# Shaping a minibinder for a Boletales Copia-like protein

The binder covers a mostly helical surface of a Retrotransposon Copia-like N-terminal domain-containing protein from Boletales, where charged and polar residues lead into a run of aliphatic and aromatic ones. The 67-residue minibinder lays two helices along it.

Target sequence: MSPARDTSACQVLTGPNNFQIWKLRIISKLRREKVLRVVTGEELKPSPGKPTSSEDPEITWILKDEKAHGIIQDHISDALLMRTGDLTSSKELFDKLVSLHQTSNIASAFYSFQQLTKLSWDGT

Starting binder: SEALRRLYRRVESTYREIRRMIREGKALPRRLGGEESEALARELERISVALDRTFARFVRRYRRAMQ

Predicted complex (target, then binder):
């Protein structure tokens, strides 16, 4: 009944300003779509074995990975899509997005901290 | 002096906040897993060491100024 609700709940990741809320929302969506464990690596790609039915577990995993990957790509900005477009694994894509935003925020904060510690003592 | 004590409080508060950010950043990649989590952890550790050294230098300067 609510066809736009899922797109409204997780906004497009644009950068550090909305990364934390975006991450919570994308994880919730991936969980609802039953593909989160592929993104986290908790569900590993099965070896090609001897399937006993017409359903191949390797193909099932690949379809989950492709679904997760598409969901993540649909919720990142064009700029981030261009920077990450060569990553075909949902886990690699998600981990890269996390790495880009956590390291950048911490590096910026540390630089500001260094400047703060260099302030002059001779003002008082 | 009061200005110096205010500066110390700002620096210490900022130090504690960045330590918190690093702790959270290290924990998140481990929970999600992945090969890039090790690269992130190494970079965060490098920043952590530099942060602690910078703060230690500031504290020594502050104590000298308060004598």
């Amino acid at each position: 009944m609510s066809p736009a609700r899922d797109t409204s709940a997780c906004q497009v990741l644009t950068g550090p300003n909305n990364f934390q809320i975006w991450k919570l929302r994308i994880i919730s969506k991936l969980r609802r779509e039953k593909v989160l464990r592929v993104v986290t690596g908790e569900e590993l790609k099965p070896s090609p074995g001897k399937p006993t039915s017409s359903e191949d577990p390797e193909i099932t995993w690949i379809l989950k990975d492709e679904k997760a990957h598409g969901i993540i790509q649909d919720h990142i900005s064009d700029a981030l899509l261009m920077r990450t477009g060569d990553l075909t694994s949902s886990k690699e894509l998600f981990d890269k997005l996390v790495s880009l935003h956590q390291t950048s925020n911490i590096a910026s904060a540390f630089y500001s901290f260094q400047q703060l510690t260099k302030l002059s003592w001779d003002g008082t | 002096s009061e200005a110096l004590r205010r500066l110390y409080r700002r620096v210490e508060s900022t130090y504690r906040e960045i330590r918190r950010m690093i702790r959270e950043g290290k924990a998140l990649p481990r929970r999600l897993g992945g090969e890039e989590s090790e690269a992130l952890a190494r970079e965060l550790e490098r920043i952590s060491v530099a942060l602690d050294r910078t703060f230690a230098r500031f504290v020594r300067r502050y104590r000298r100024a308060m004598q």

Every structure and outcome here is a computer prediction, untested in the laboratory. Each candidate is compared with the reference, the best design so far, and its mutations are kept only if it becomes the new reference. Mutations are always in the binder.

## The central helix and its flanks

Problem: Binder M21 lies against target N105, I106 and A109, and binder F55 against target F113. What do M21F and F55L do?

Solution: Predicted binding is greatly reduced, and the binder cannot be placed reliably. A rigid ring may fit poorly where flexible methionine sits, but this candidate does not separate the mutations.

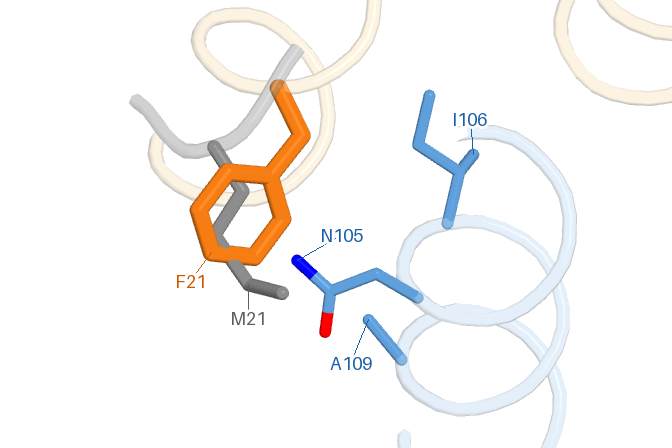
M21F, with the old side chain gray, the new one orange, and target N105, I106 and A109 blue. Each close-up shows one of several predicted models, with close polar atoms joined by dashes; the text follows the consensus of the predictions, so the two can differ.

Problem: What follows from E36K and A50V, where the glutamate touches target K96 and the alanine target F110?

Solution: The candidate is inferior by the score. Valine still meets F110, but the new lysine has no lasting partner, perhaps because K96 repels its positive charge.

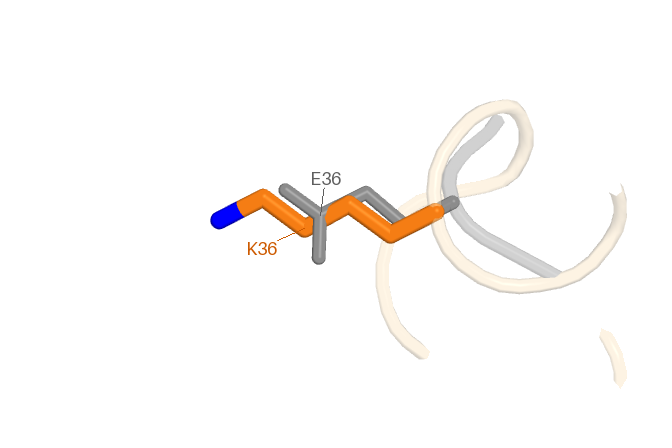
E36K, with the old binder laid onto the new pose.

Problem: Binder G34 sits in a loop, free of the target, while binder T54 meets target F113 and T117. How do G34R and T54E fare?

Solution: Predicted binding is essentially unchanged. The arginine stays free, and the glutamate touches target F110 and hydrogen-bonds to Q114. Contacts lost by binder Y15, L44 and Y62 may offset that bond.

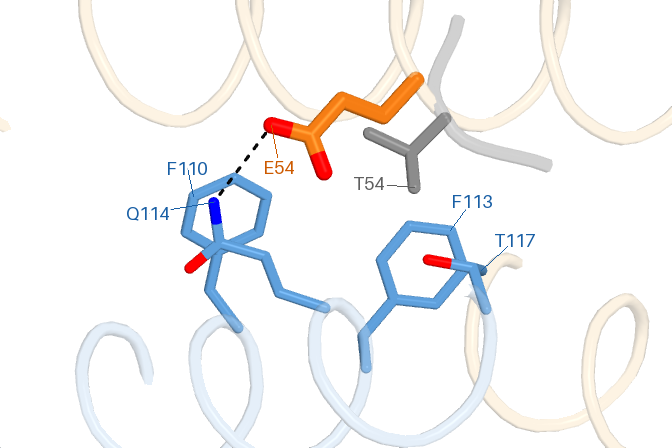
T54E beside target F110, F113, Q114 and T117.

Problem: What happens with L28Q and F55W, given that the leucine grazes target V98 and Q102 and the phenylalanine rests on target F113?

Solution: The predicted effect is neutral. Glutamine brushes target K23 and Q102, and tryptophan stays on F113, suggesting room for a larger ring. Binder E36 and Y62 lose contacts.

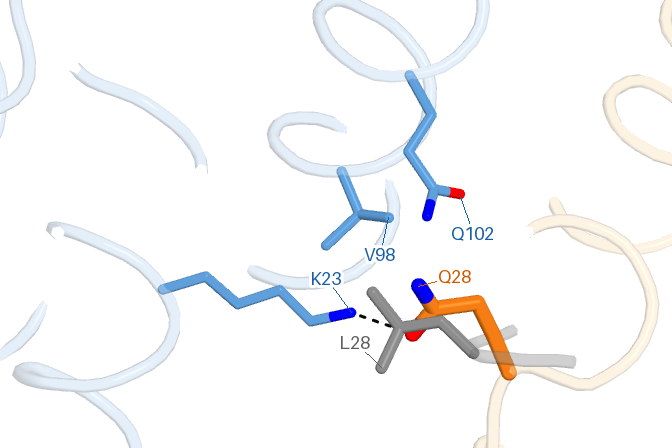
L28Q with target K23, V98 and Q102.

Problem: Binder R31 has no regular partner, and binder E36 leans on target K96. Do R31D and E36H matter?

Solution: The candidate is about level with the reference. Aspartate reaches target K91, while binder L44 leaves target I106. Histidine keeps the K96 contact, plausibly because, unlike lysine, it is mostly uncharged.

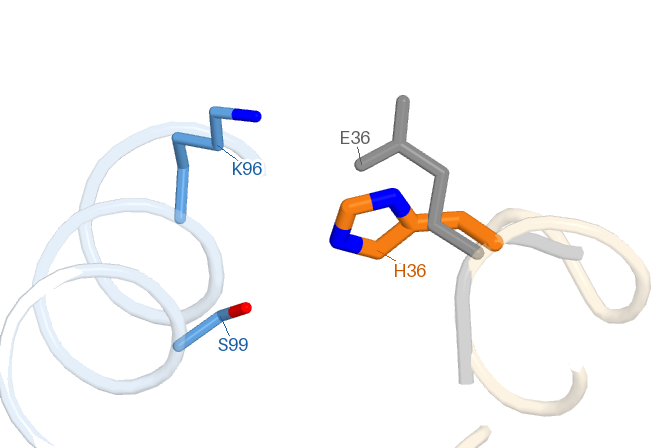
E36H near target K96 and S99, with the old binder laid onto the new pose.

Problem: What comes of L32M and F55L, where the leucine skims target D95 and the phenylalanine meets target F113?

Solution: Predicted binding is about the same. Methionine finds no partner and the new leucine holds F113. Binder L28 settles on target Q102, and binder Y62 leaves target W121. Since F55L is tolerated here, M21F is the likelier cause of the earlier collapse.

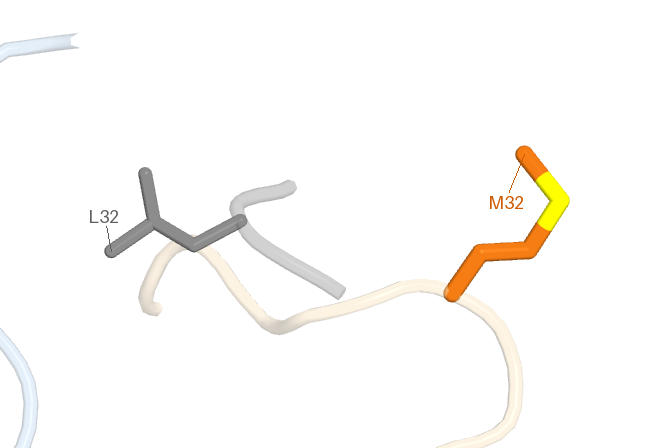
L32M, with the old binder superimposed on the new pose.

Problem: Binder A50 faces target F110, and binder F58 covers target T117 and W121. What is the effect of A50Y with F58R?

Solution: The predicted effect is strongly negative, with no dependable complex. Tyrosine may crowd F110, or arginine may be a poor substitute for a nonpolar ring.

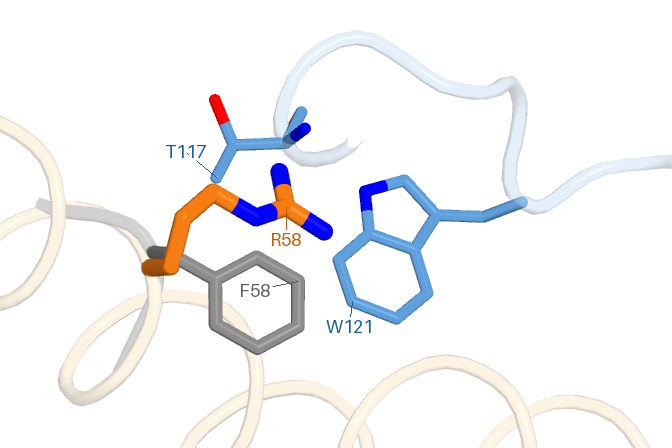
F58R near target T117 and W121, with the variant laid onto the earlier pose.

Problem: Binder A3 is off the interface, M21 touches target N105, I106 and A109, and binder T54 touches target F113 and T117. How do A3T, M21P and T54M fare?

Solution: The candidate is far inferior by the score, and its placement is uncertain. Proline, which lacks the backbone hydrogen that a helix needs, is a natural suspect, though it is not tested alone.

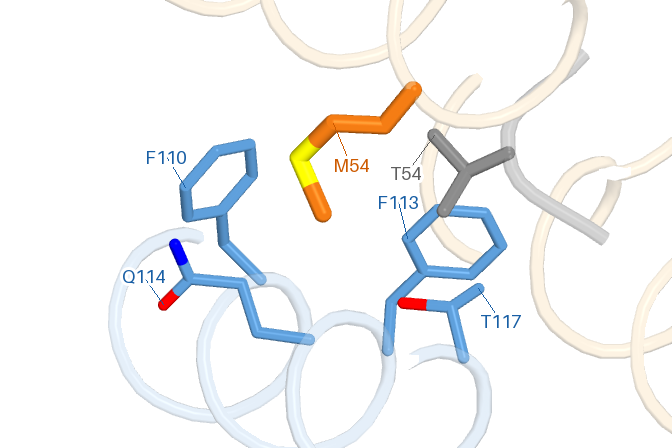
T54M among target F110, F113, Q114 and T117.

Problem: What do L28W and E43H do, where the leucine lightly touches target V98 and Q102, and the glutamate target T103?

Solution: Predicted binding is practically unchanged. Tryptophan reaches target I27, T40 and F94 and hydrogen-bonds to D95, while histidine rests on T103. The contacts do not explain why no gain follows.

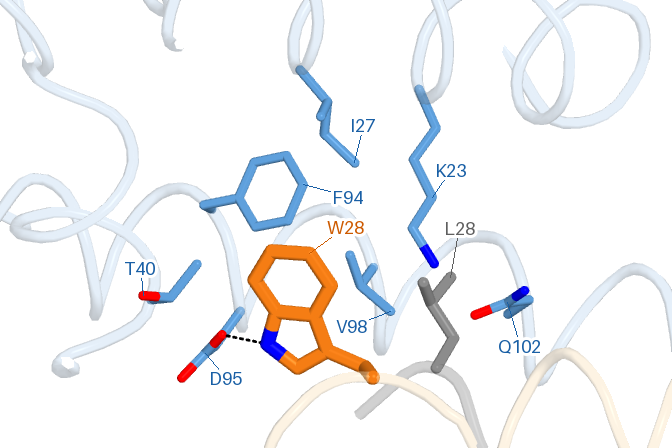
L28W with target K23, I27, T40, F94, D95, V98 and Q102.

## The hydrophobic stretch from target I106 to W121

Problem: Binder L4 meets target W121, binder L7 grazes target L116, L119 and W121, and binder F55 meets target F113. What do L4F, L7F and F55Y bring?

Solution: Predicted binding is improved, and all three mutations enter the reference. Locally there is little to explain it: binder F4 has no stable contact, F7 only brushes target L116 and L119, and the tyrosine keeps F113. Binder L28 and L40 gain target S99 and T103 respectively, and binder F58 loses W121, so the helices may sit differently.

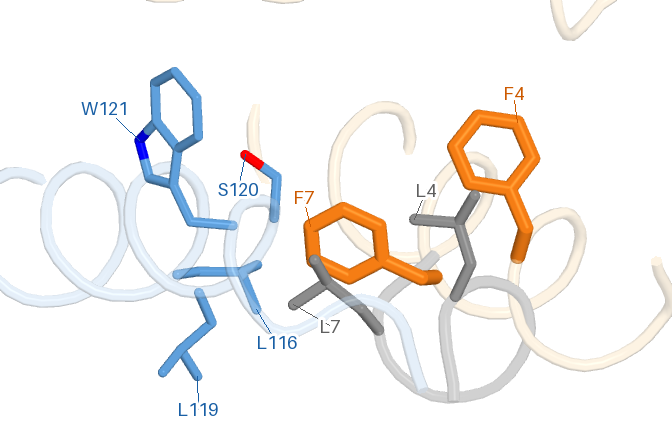
L7F and L4F with target L116, L119, S120 and W121.

Problem: Binder Y15 and I18 flank target F113, with I18 also on target A109, while binder R61 is now free. What about Y15R, I18K and R61E?

Solution: The predicted effect is severely negative, and no trustworthy arrangement emerges. Burying charges beside F113 probably costs too much, since they must give up surrounding water.

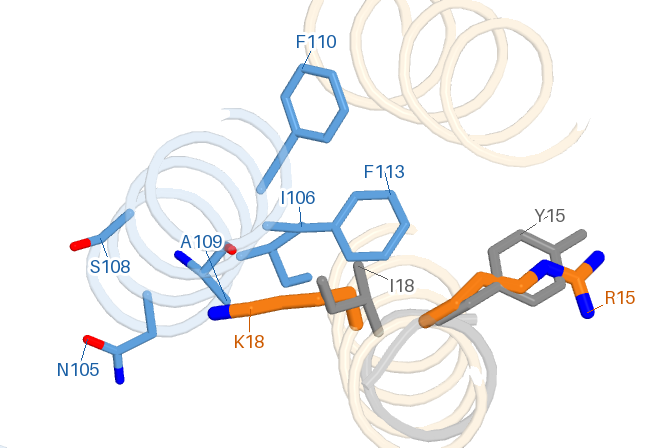
I18K and Y15R near target I106, A109, F110 and F113, with the variant laid onto the earlier pose.

Problem: How do R10I and T54I fare, where the arginine lies along target L116 and the threonine against target F113 and T117?

Solution: The candidate is inferior by the score. Binder I54 adds target F110 and Q114, but binder I10 hardly reaches L116. The loss of arginine's long side chain may outweigh the added packing.

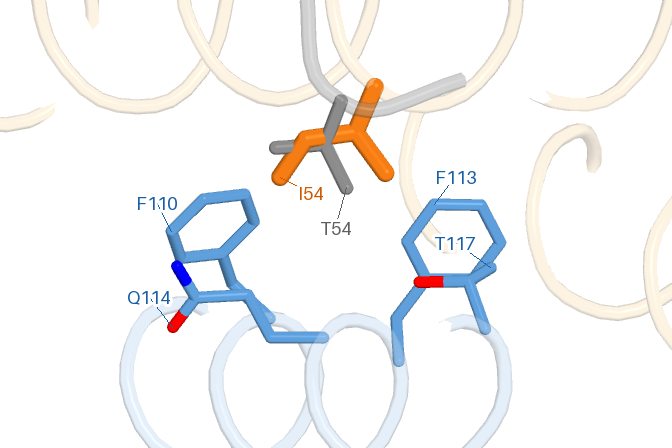
T54I with target F110, F113, Q114 and T117.

Problem: Binder I22 and L44 both contact target I106, and the leucine also meets target T103. What follows from I22K and L44K?

Solution: Predicted binding is sharply reduced, leaving no credible docking. Charged lysines likely make poor neighbours for the nonpolar I106.

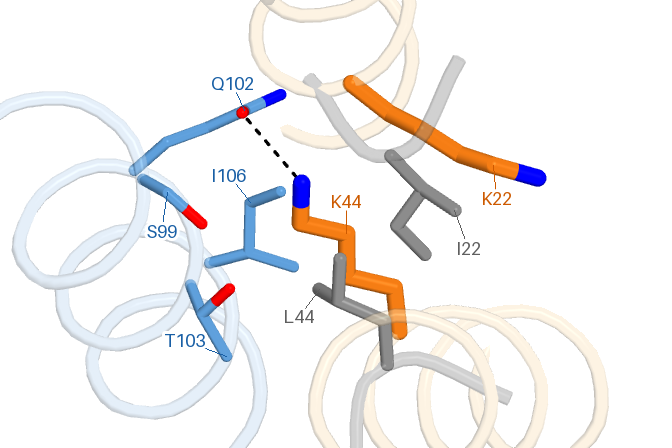
L44K and I22K with target S99, Q102, T103 and I106.

Problem: Binder F7 skims target L116 and L119, and binder E17 has no consistent partner. What do F7L and E17R do?

Solution: The predicted effect is negative. Leucine rests on L116 and arginine brushes target A109. Binder V11 gains target T117, while binder L32 and L44 lose target E92 and T103 respectively. This hints that F7 helps seat the binder, though E17R could be responsible.

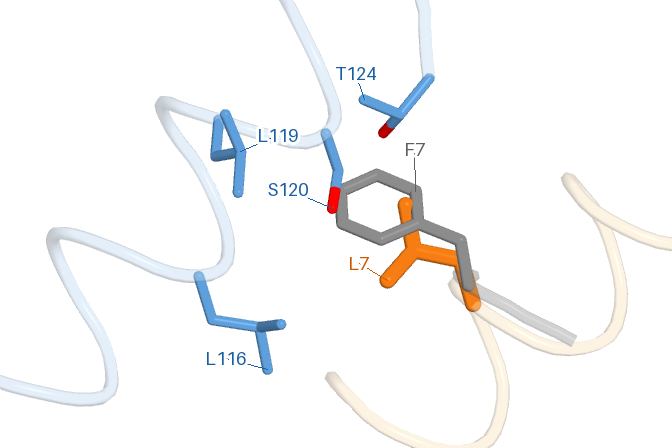
F7L with target L116, L119, S120 and T124.

## The polar patch around target S99 and the adjoining core

Problem: Binder L32 contacts target E92, D95 and K96, and binder E36 forms salt bridges with target R83 and K96. What happens with L32A and E36M?

Solution: Predicted binding is reduced. Both positions let go of the target, and binder L28 leaves target S99. Alanine is probably too short, and methionine has no charge to pair.

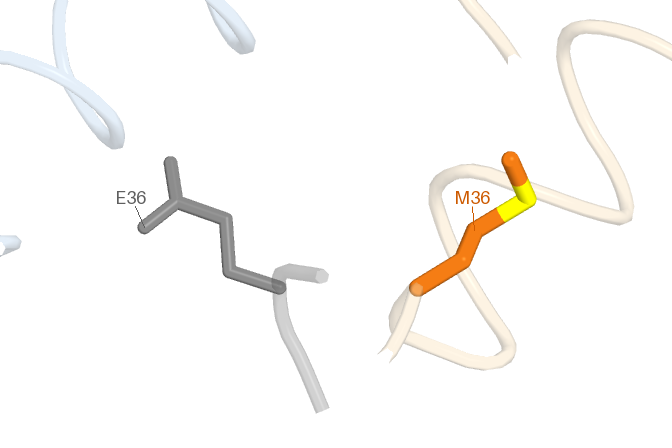
E36M, with the old binder overlaid on the new pose.

Problem: What do G25N and Y55F do, where the glycine just reaches target Q102 and the tyrosine lies on target F113?

Solution: The candidate is superior by the score and becomes the reference. Asparagine settles against Q102, and the restored phenylalanine keeps F113. Replacing glycine may fill a gap and steady the helix, although either mutation could contribute.

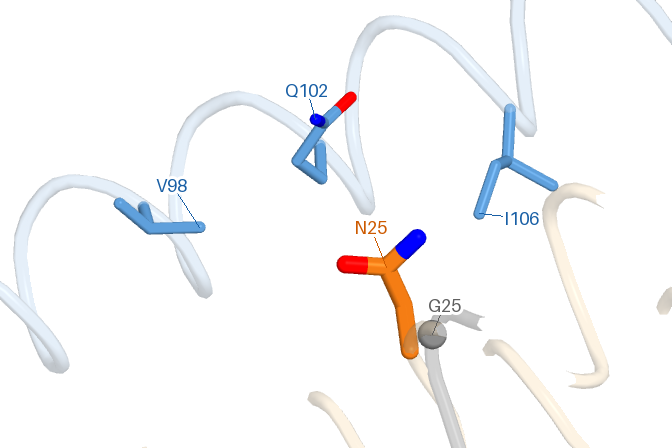
G25N with target V98, Q102 and I106.

Problem: Binder L28 now covers target D95, V98 and S99, and binder A50 faces target F110. How do L28E and A50Q fare?

Solution: The predicted effect is strongly negative. Glutamine keeps F110, and glutamate forms a salt bridge with target K23 and a hydrogen bond to Q102. Binder N25 gains target I106, but binder L32 and S37 lose target K96, and binder E36 loses its bridge to target R83. The new polar pairs may come at the expense of a better arrangement.

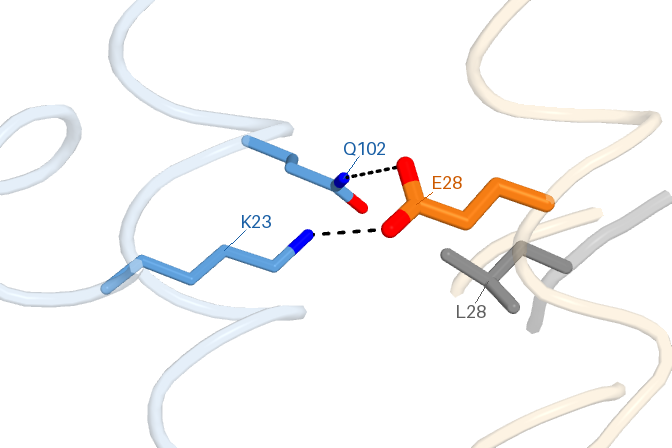
L28E with target K23 and Q102, the old binder laid onto the new pose.

Problem: What comes of P29L and E43Y, where the proline grazes target S99 and the glutamate rests on target T103?

Solution: Predicted binding is improved, and both mutations join the reference. Leucine sits against S99, and tyrosine spans target T103 and A107. Binder N25 gains hydrogen bonds to T103 and the S99 backbone, while binder E36 and L40 lose some packing. Removing proline may relax the helix, and the ring may add useful cover.

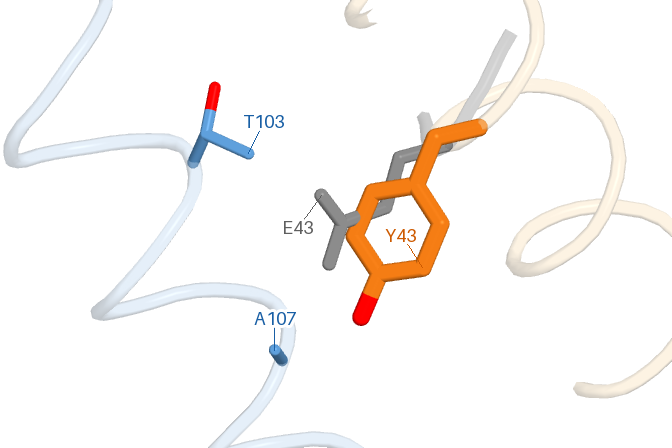
E43Y with target T103 and A107.

Problem: Binder V11 touches target F113 and L116, and binder I22 touches target I106. What is the effect of V11W and I22F?

Solution: The candidate is far inferior by the score and has no reliable bound position. Both new residues are hydrophobic, so excess bulk is the likely cause.

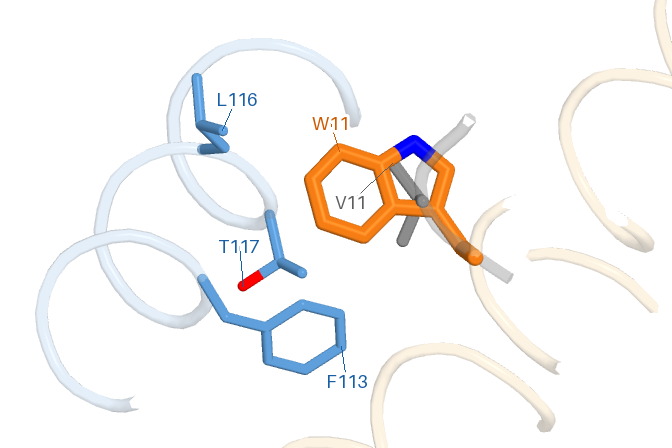
V11W with target F113, L116 and T117.

## The whole interface

The best design carries L4F, L7F, G25N, P29L and E43Y. It is far superior to the start by the score, and its interface is predicted with confidence.

Final binder: SEAFRRFYRRVESTYREIRRMIRENKALLRRLGGEESEALARYLERISVALDRTFARFVRRYRRAMQ

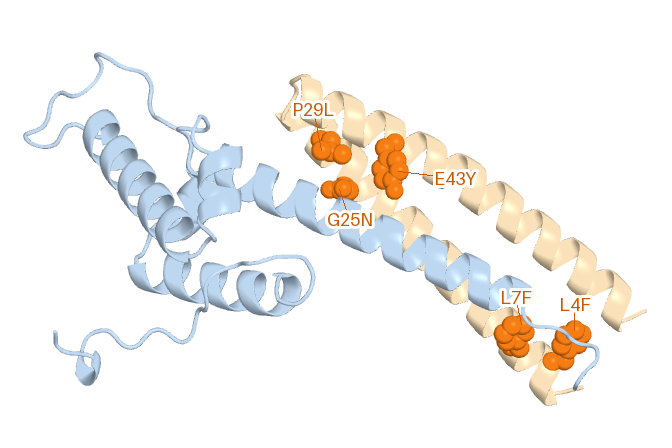
The final complex, with the target pale blue, the binder pale orange and side chains that differ from the start as orange spheres.

The predictions favor a closely fitted, largely nonpolar core. Binder V11, T14, Y15, I18, L51, T54 and F55 surround target F113, while binder M21, I22, L44 and I47 cover target I106. Binder position 55 accepts several hydrophobic side chains, whereas every candidate that enlarges A50 fares worse, always alongside another mutation. Aromatic residues appear to suit the margins: in the final model, binder F4 and F7 reach target W121, binder F58 meets target T117, and binder Y43 covers target T103 and A107.

At the polar patch, the predictions favor a hydrogen-bonding asparagine at binder position 25, leucines at 28, 29 and 32, and a glutamate at 36 to pair with target R83 and K96. They argue against charges or oversized rings in the core, proline within the contacting helices, and new polar pairs that displace existing ones.